Designing a minibinder against a DJ-1/PfpI domain-containing protein

This site on a DJ-1/PfpI domain-containing protein from a Puniceicoccaceae bacterium poses a problem of mixed chemistry. A small nonpolar patch of valine, alanine and tyrosine lies between acidic and basic side chains, so a binder has to cover it while accommodating both kinds of charge. Every structure and binding effect described here is computed, and none is measured.

Target sequence: MQKTVLIILHPEFEEIEAITPIDLLRRADFQVITASTSNSHSVTSRGAITLRADSLLSDNLDSVFDALVIPGGPGIFNIRSDERIKSMLEEHRAYKKLIACICAAPLLLLDLGYNKDIPMTCHPSVENAFKKRQAVGTLKHENFITSRGAGTAIEFSLSIIEALTDKATASRIAKEVAL

Starting binder, 68 residues: SDDPDDPDSPAGKKERAKYRRKAKLMVERAKELGDPELLRIALAIANGDNSPEARRAFDAKVKEVARQ

The predicted pose of the binder on its target:
């Protein structure tokens, strides 16, 4: 069965961290759906790149995906209060689905209290908020993948592929993109 | 006008279908957790219980599991 992945696009998202998993996960033959957190399918990144999301977040609230992927960027600080994202994260944890957050996005997991028991990595600019922090590029613990930022976006995406399929598939995609 | 608690309305049919899908997924999770109360609630909804009480109990248990 084809794996389903929701990638959340919020205003001022980090474009390397969003586009890398979109590209790599689609190479792995996943059904990747991008969802805008605003009322528009058009979402502008921190670098002034405008992407057209496949859907709105509001259209995806009734679905359980095999993975949620949240790119970072300064826009994370604006969506920390978004109850829809909070609720989706809680639901996907309850169903033991993969949750992958990069850069500042792990703050959303911190806000839910998950760092109490789950070791995480994050962007250095927010690292002091994380009591159970590991200073690594990408970290998988249970159903959570966290990663530092744009410079680790490829390893973040490959970790998601490995978690949803196997190491051989992740290695094939790494070779395909000339890693 | 469109009442999700009315099982014959379009919203009610959509709400029932949503809970049945989610409950079927939660049956497997409840077995993995060894949680007989969650299993009972999830099975009831998966087998057609569309009462507001069953939905509230299901939502409460899902939120509880999310904190574990």

At the start, the binder's helix 1 sets K18 and K22 against the target's D62 and E91, lays L25 and M26 over the patch of target V64, A94 and Y95, and extends R29 to the A94 backbone. Binder V65 and A66, on helix 3, meet target A94 and E90. Substitutions always refer to the binder. Each mutant is made from and compared with the baseline, the best design so far.

Mutant 1. A23G+V65L has a large positive predicted effect. Leucine rests on target A94, as valine did, while glycine gives up a marginal touch on target Y95. Binder R29 gains packing on Y95, and M26 leaves A94. The longer leucine may cover the small alanine better, although neither substitution is tested alone. Both enter the baseline.

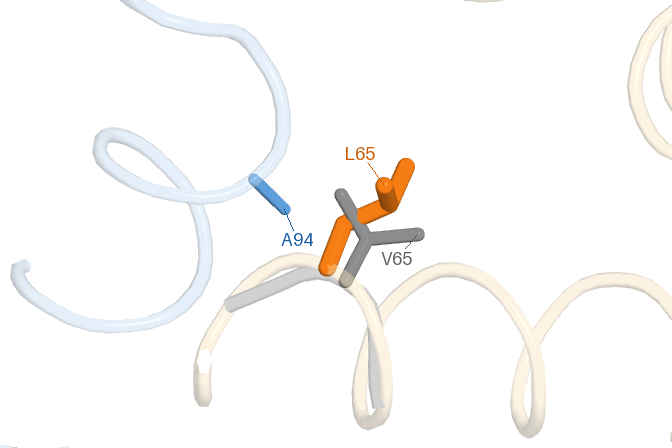
V65L beside target A94, with the old side chain in gray, the new one in orange and target residues in blue. In every panel, a dashed line is a polar contact in that particular model; the text follows the consensus of the predictions, so the two can differ.

Mutant 2. With R16Q+K61M+A66G, predicted binding is improved. Positions 16 and 61, both on helices, have no lasting target contact before or after. Glycine 66 gives up alanine's packing on target E90 but keeps the backbone hydrogen bond that the baseline makes to target Y114. No new contact explains the gain, and all three substitutions are carried forward together.

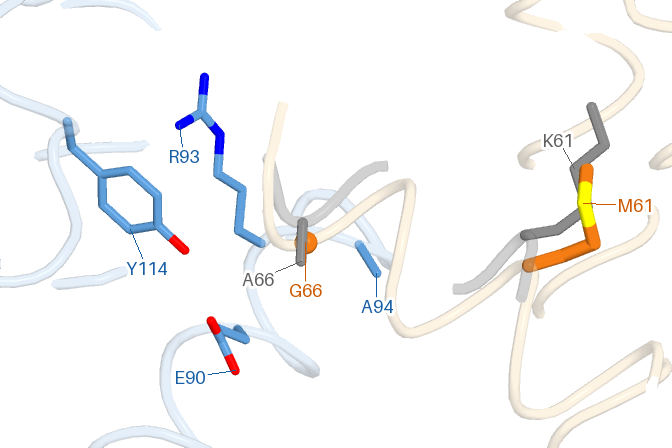
A66G and K61M with target E90, R93, A94 and Y114.

Mutant 3. K18Y+E32A+Q68A underperforms in silico. Tyrosine 18 still lies against target D62 but cannot make lysine's salt bridge, and alanine 32 loses a faint contact with target K96. Terminal residue 68 trades its backbone hydrogen bond to target R93 for packing on G113 and Y114, while binder R67 takes over the R93 bond. Binder K22 and V62 gain packing on target Y95, but K22 loses its backbone hydrogen bond there. The lost polar contacts may outweigh the added packing.

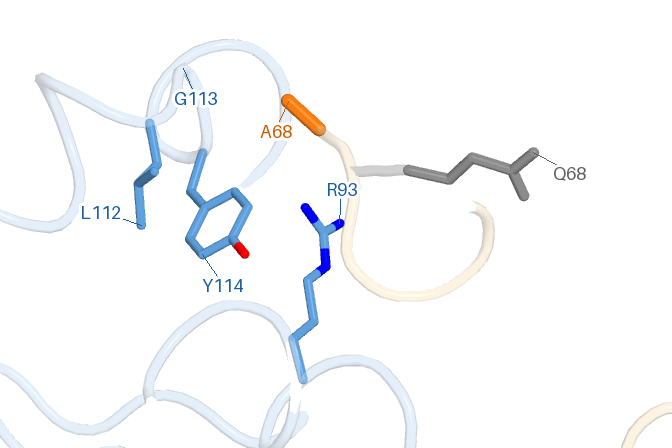
Q68A with target R93, L112, G113 and Y114.

Mutant 4. K22R is expected to hurt. Arginine preserves this helix 1 position's salt bridge to target E91 and its hydrogen bond to the target's D62 backbone, and adds packing on D62, V64 and Y95. However, the bond from its own backbone to Y95 disappears. Positive charge alone seems insufficient, and the slimmer lysine probably fits this space better.

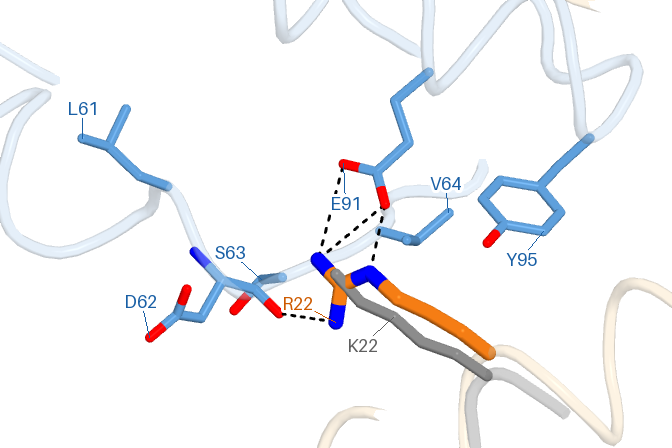
K22R among target D62, V64, E91 and Y95.

Mutant 5. M26I+E32D is far inferior by the score. Isoleucine still meets target Y95, while the shorter acid at 32 no longer brushes target K96. Binder K22 exchanges its backbone bond to Y95 for packing, and R29 shifts from Y95 toward target A94 and the R93 backbone. A branched side chain may seat the tyrosine less well than flexible methionine, but E32D could also be responsible.

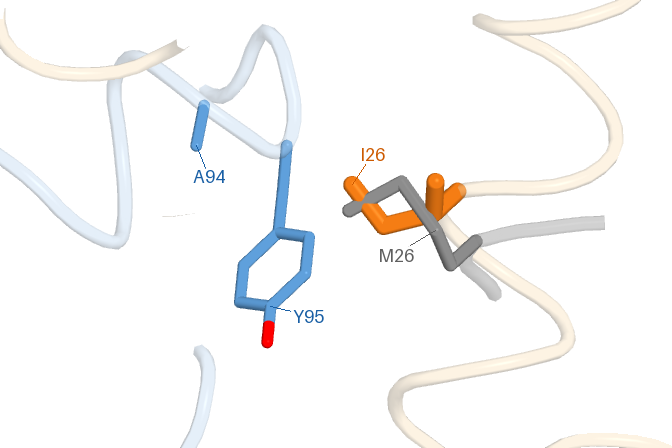
M26I next to target A94 and Y95.

Mutant 6. For R29D+V62L, predicted binding is sharply reduced, and the model finds no reliable placement for the binder. Baseline R29 donates a hydrogen bond to the target's A94 backbone and lies along Y95 and K96. Aspartate might seem a good partner for that lysine, but it is short and cannot donate the bond. Leucine also enlarges binder V62 on helix 3, which only grazes target E91, A94 and Y95, so the cause remains open.

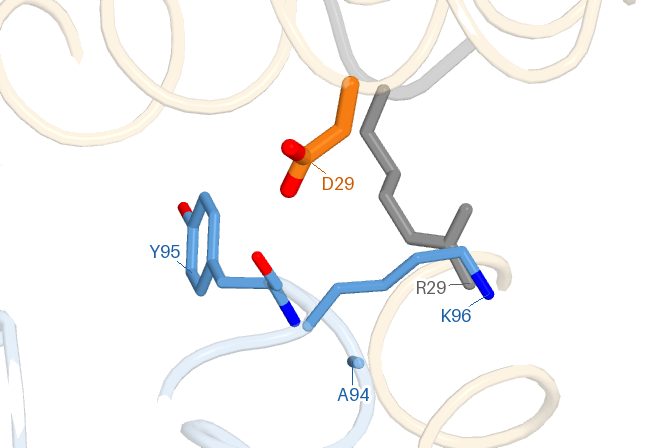
R29D with target A94, Y95 and K96.

Mutant 7. M26L+R29K+F58L has a strongly negative predicted effect and leaves the docking uncertain. In the baseline, all three positions touch target Y95, although F58 on helix 3 does so only lightly. Each substitution is conservative, but together they reshape the surface around that ring and remove the guanidinium that reaches the target's A94 backbone. Their separate costs are unknown.

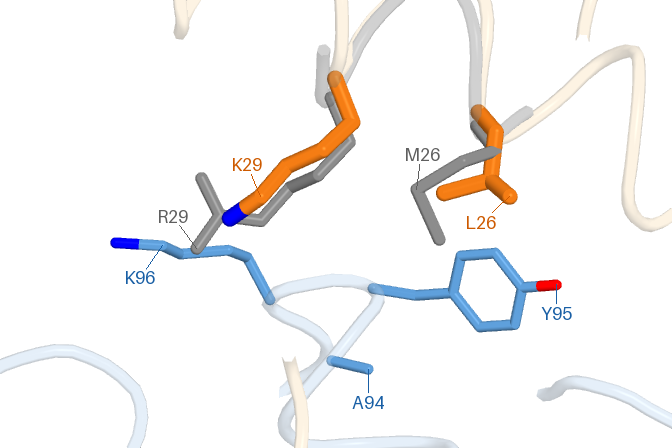
R29K and M26L with target A94, Y95 and K96.

Mutant 8. R29M is inferior by the score. Methionine packs against target A94, Y95 and K96 and removes the like-charge pairing with K96, but it cannot hydrogen bond to the A94 backbone. This single substitution suggests that the bond is worth more than relief from the repulsion.

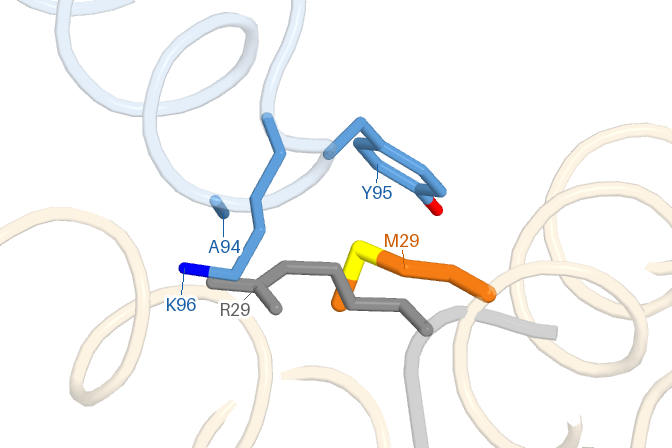
R29M alongside target A94, Y95 and K96.

Mutant 9. K22Y+F58M+Q68V underperforms badly in silico, with no dependable binding mode. Tyrosine puts a neutral ring where lysine paired with target E91 and bonded to the D62 backbone. The other substitutions alter a light contact with target Y95 and the residue whose backbone meets target R93. Losing the lysine is a plausible cause, though it is not isolated.

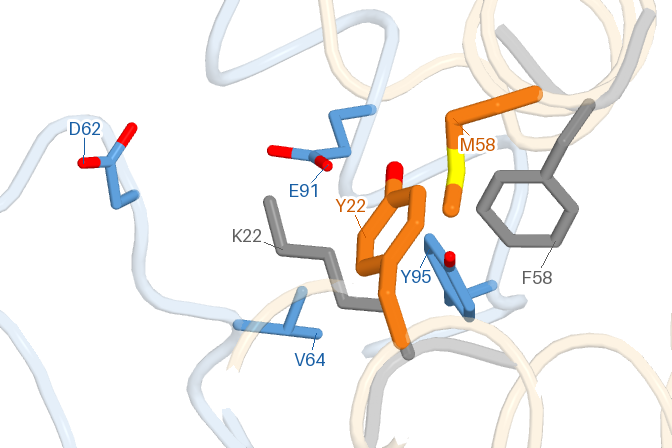
K22Y and F58M, overlaid on the baseline pose, with target D62, V64, E91 and Y95.

Mutant 10. S1D+V62F+K63E is expected to hurt greatly, and the complex is no longer modelled with confidence. Binder S1, at the terminus, and K63, on helix 3, have no stable target contacts to lose. Phenylalanine may crowd target E91, A94 and Y95, which valine just reaches. The added negative charge could also matter near the site's acidic residues.

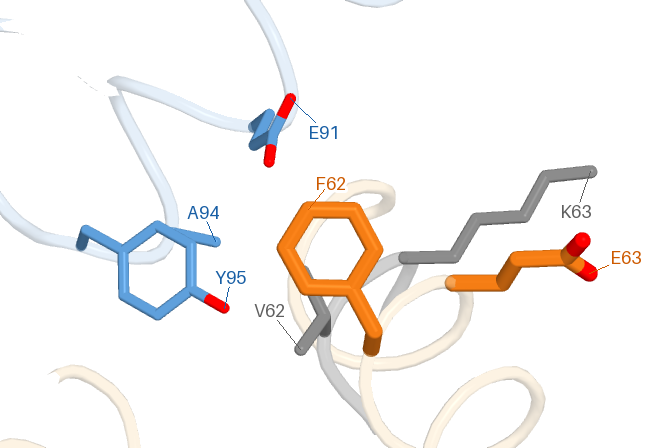
V62F and K63E with target E91, A94 and Y95.

Mutant 11. Predicted binding is greatly reduced by K22A+Q68E, and no convincing pose emerges. Alanine can supply neither lysine's salt bridge to target E91 nor its bond to the D62 backbone. Position 68 meets target R93 through its backbone, which glutamate retains, so the lysine is the likelier loss.

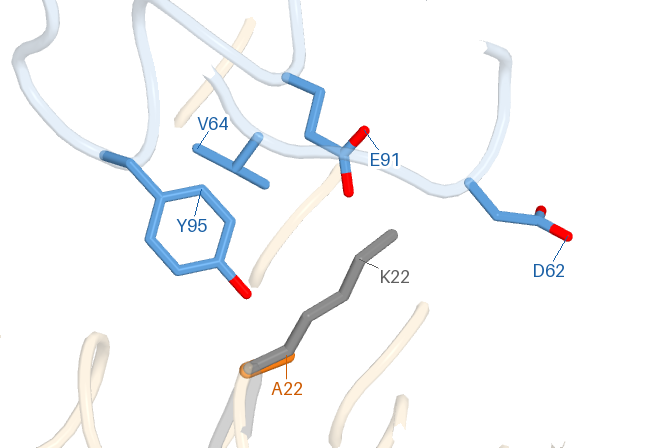
K22A, overlaid on the baseline pose, with target D62, V64, E91 and Y95.

Mutant 12. E32F has a large negative predicted effect, leaving the binder without a trustworthy position. This helix 1 glutamate makes only glancing contact with target K96, too little to explain the result. Its charge may ease the close approach of binder R29 to K96, or it may steady the binder's own helix.

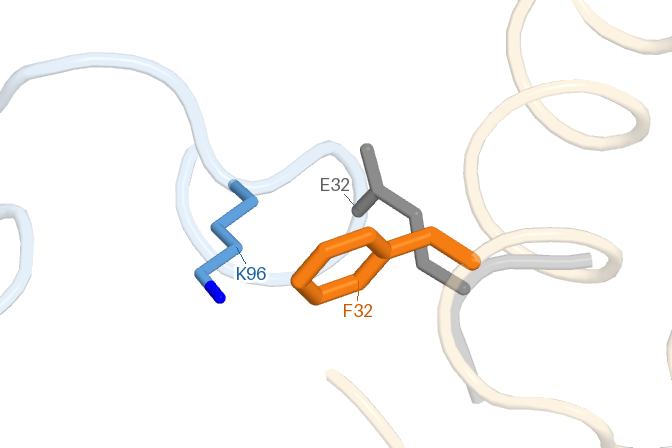
E32F near target K96.

Mutant 13. K18Q+E32P is far inferior by the score. Glutamine stays against target D62 without the salt bridge, and proline loses the touch on target K96 and may distort helix 1. Binder V62 gains packing on target Y95, while K22 loses its backbone bond to that residue. That bond is also missing in mutants 3, 4 and 5, so it may mark a well-seated helix.

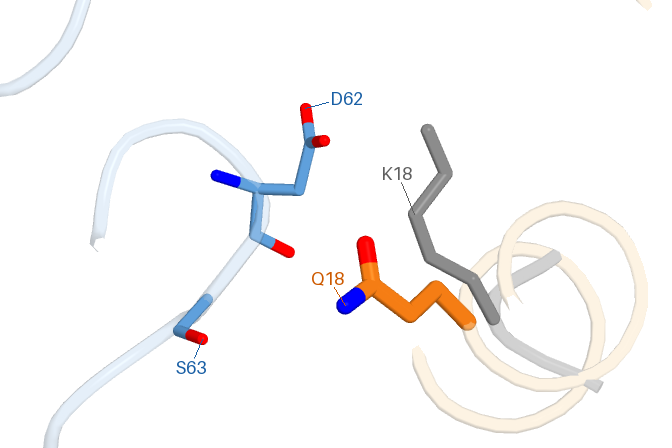
K18Q with target D62 and S63.

Mutant 14. D49E outperforms the baseline in silico. Neither acid keeps any contact with the target from this binder loop, but binder V62 now packs against target Y95. The effect is presumably indirect, perhaps a small adjustment of helix 3. The same packing appears in mutants 3 and 13, so it does not guarantee a gain. D49E joins the baseline.

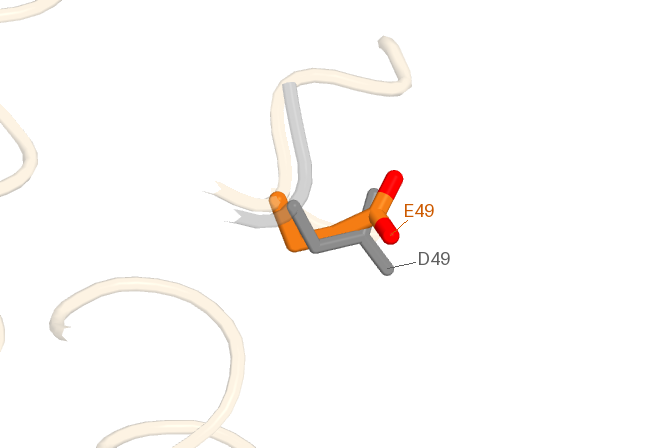
D49E, with no target residue close enough to be drawn.

Mutant 15. A44S+N50Y leaves predicted binding essentially unchanged. Position 44 on helix 2 and position 50 in a loop stay clear of the target, so the new hydroxyl and aromatic ring find no partner there. The baseline stays as it is.

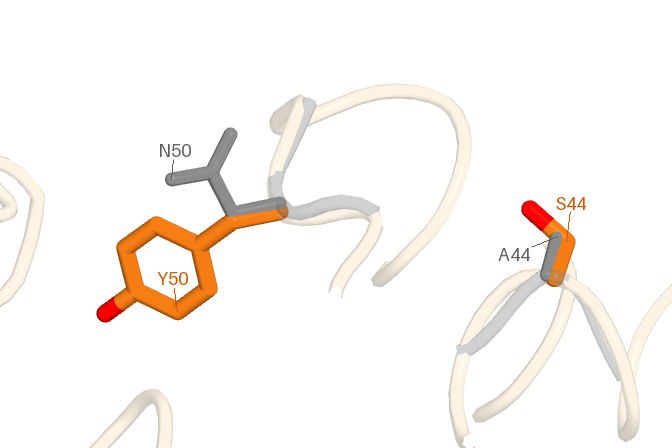
A44S and N50Y, with no target residue close enough to be drawn.

Mutant 16. The predicted effect of L65A+G66R is strongly negative, and the binder's placement becomes unreliable. Alanine shortens the helix 3 side chain that covers target A94. Arginine adds bulk where glycine's backbone approaches target Y114, close to the positively charged target R93. Lost packing, crowding or both could account for the result.

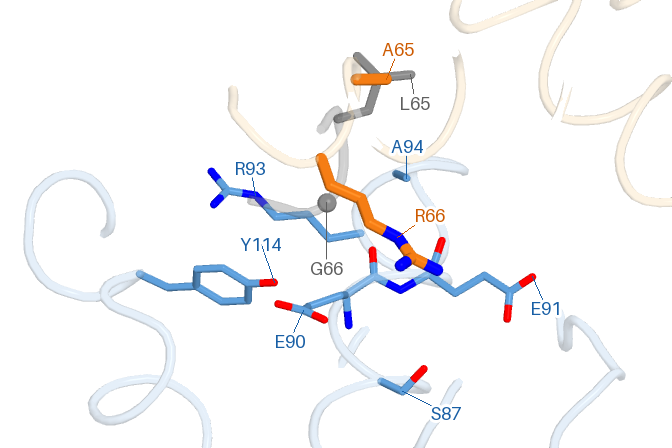
G66R and L65A with target E90, E91, R93, A94 and Y114.

Mutant 17. R29Q is expected to hurt. Glutamine keeps the packing on target Y95 and K96 but loses the hydrogen bond to the A94 backbone, and binder K22 loses contact with target V64. Glutamine can donate hydrogen bonds, yet it appears too short for this one. As with methionine, removing the charge beside K96 does not compensate.

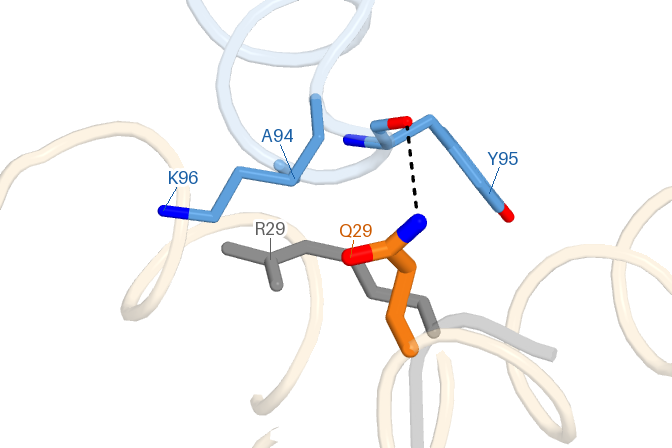
R29Q with target A94, Y95 and K96.

Mutant 18. K22N+M26V+Q68D underperforms heavily in silico and yields no credible complex. Asparagine lacks the length and charge with which lysine crosses target V64 and pairs with E91. Valine shortens and branches the side chain on target Y95, while position 68 now has only a faint contact with target R93 to lose. The helix 1 substitutions are the likelier causes, but their shares cannot be separated.

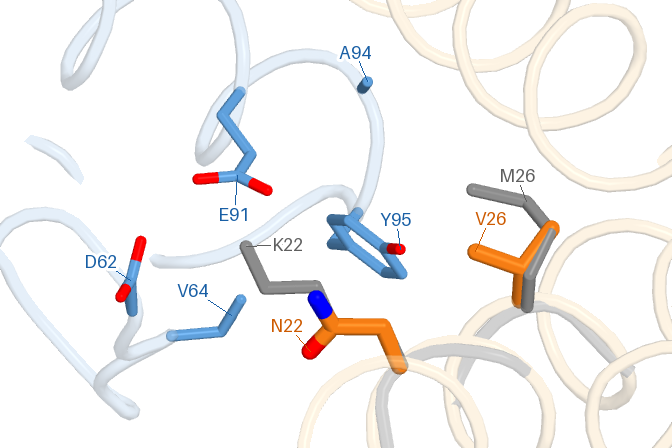
K22N and M26V, overlaid on the baseline pose, with target D62, V64, E91, A94 and Y95.

The best design is mutant 14, which carries R16Q+A23G+D49E+K61M+V65L+A66G. Its interface is confidently modelled, and its predicted binding is greatly improved over the start.

Final sequence: SDDPDDPDSPAGKKEQAKYRRKGKLMVERAKELGDPELLRIALAIANGENSPEARRAFDAMVKELGRQ

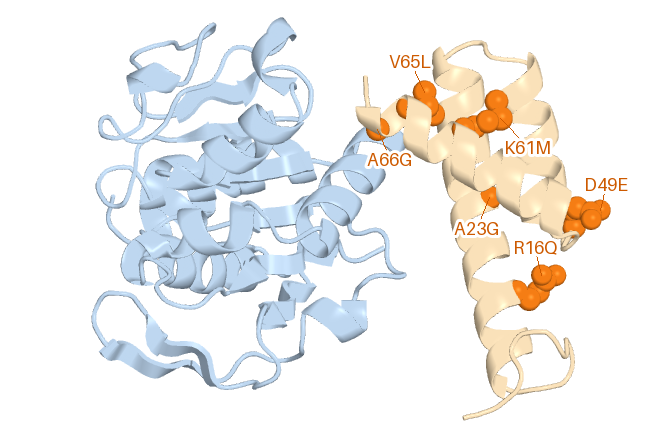
The final complex, with the target in pale blue, the binder in pale orange and side chains that differ from the start as orange spheres.

The predictions favor a binder that covers the target's V64, A94 and Y95 with nonpolar groups and surrounds them with long, basic side chains. On helix 1, they favor lysine at 22 for target E91 and the D62 backbone, with its own backbone bonded to Y95. They also favor arginine at 29 for the A94 backbone, despite the nearby target K96, and glutamate over phenylalanine at 32. Single substitutions support these three preferences. Binder K18 pairing with target D62, and M26 resting on Y95, are supported only by combined substitutions. Binder L25 lies on target V64 and Y95 but is never varied.

On helix 3, the favored arrangement is valine at 62 against target Y95, leucine at 65 over A94 and glycine at 66 beside Y114, although none is tested alone. Away from the interface, glutamate is preferred to aspartate at 49. The predictions argue against trading salt bridges or backbone hydrogen bonds for extra packing and, less certainly, against branching at 26 or added bulk at 62 and 66.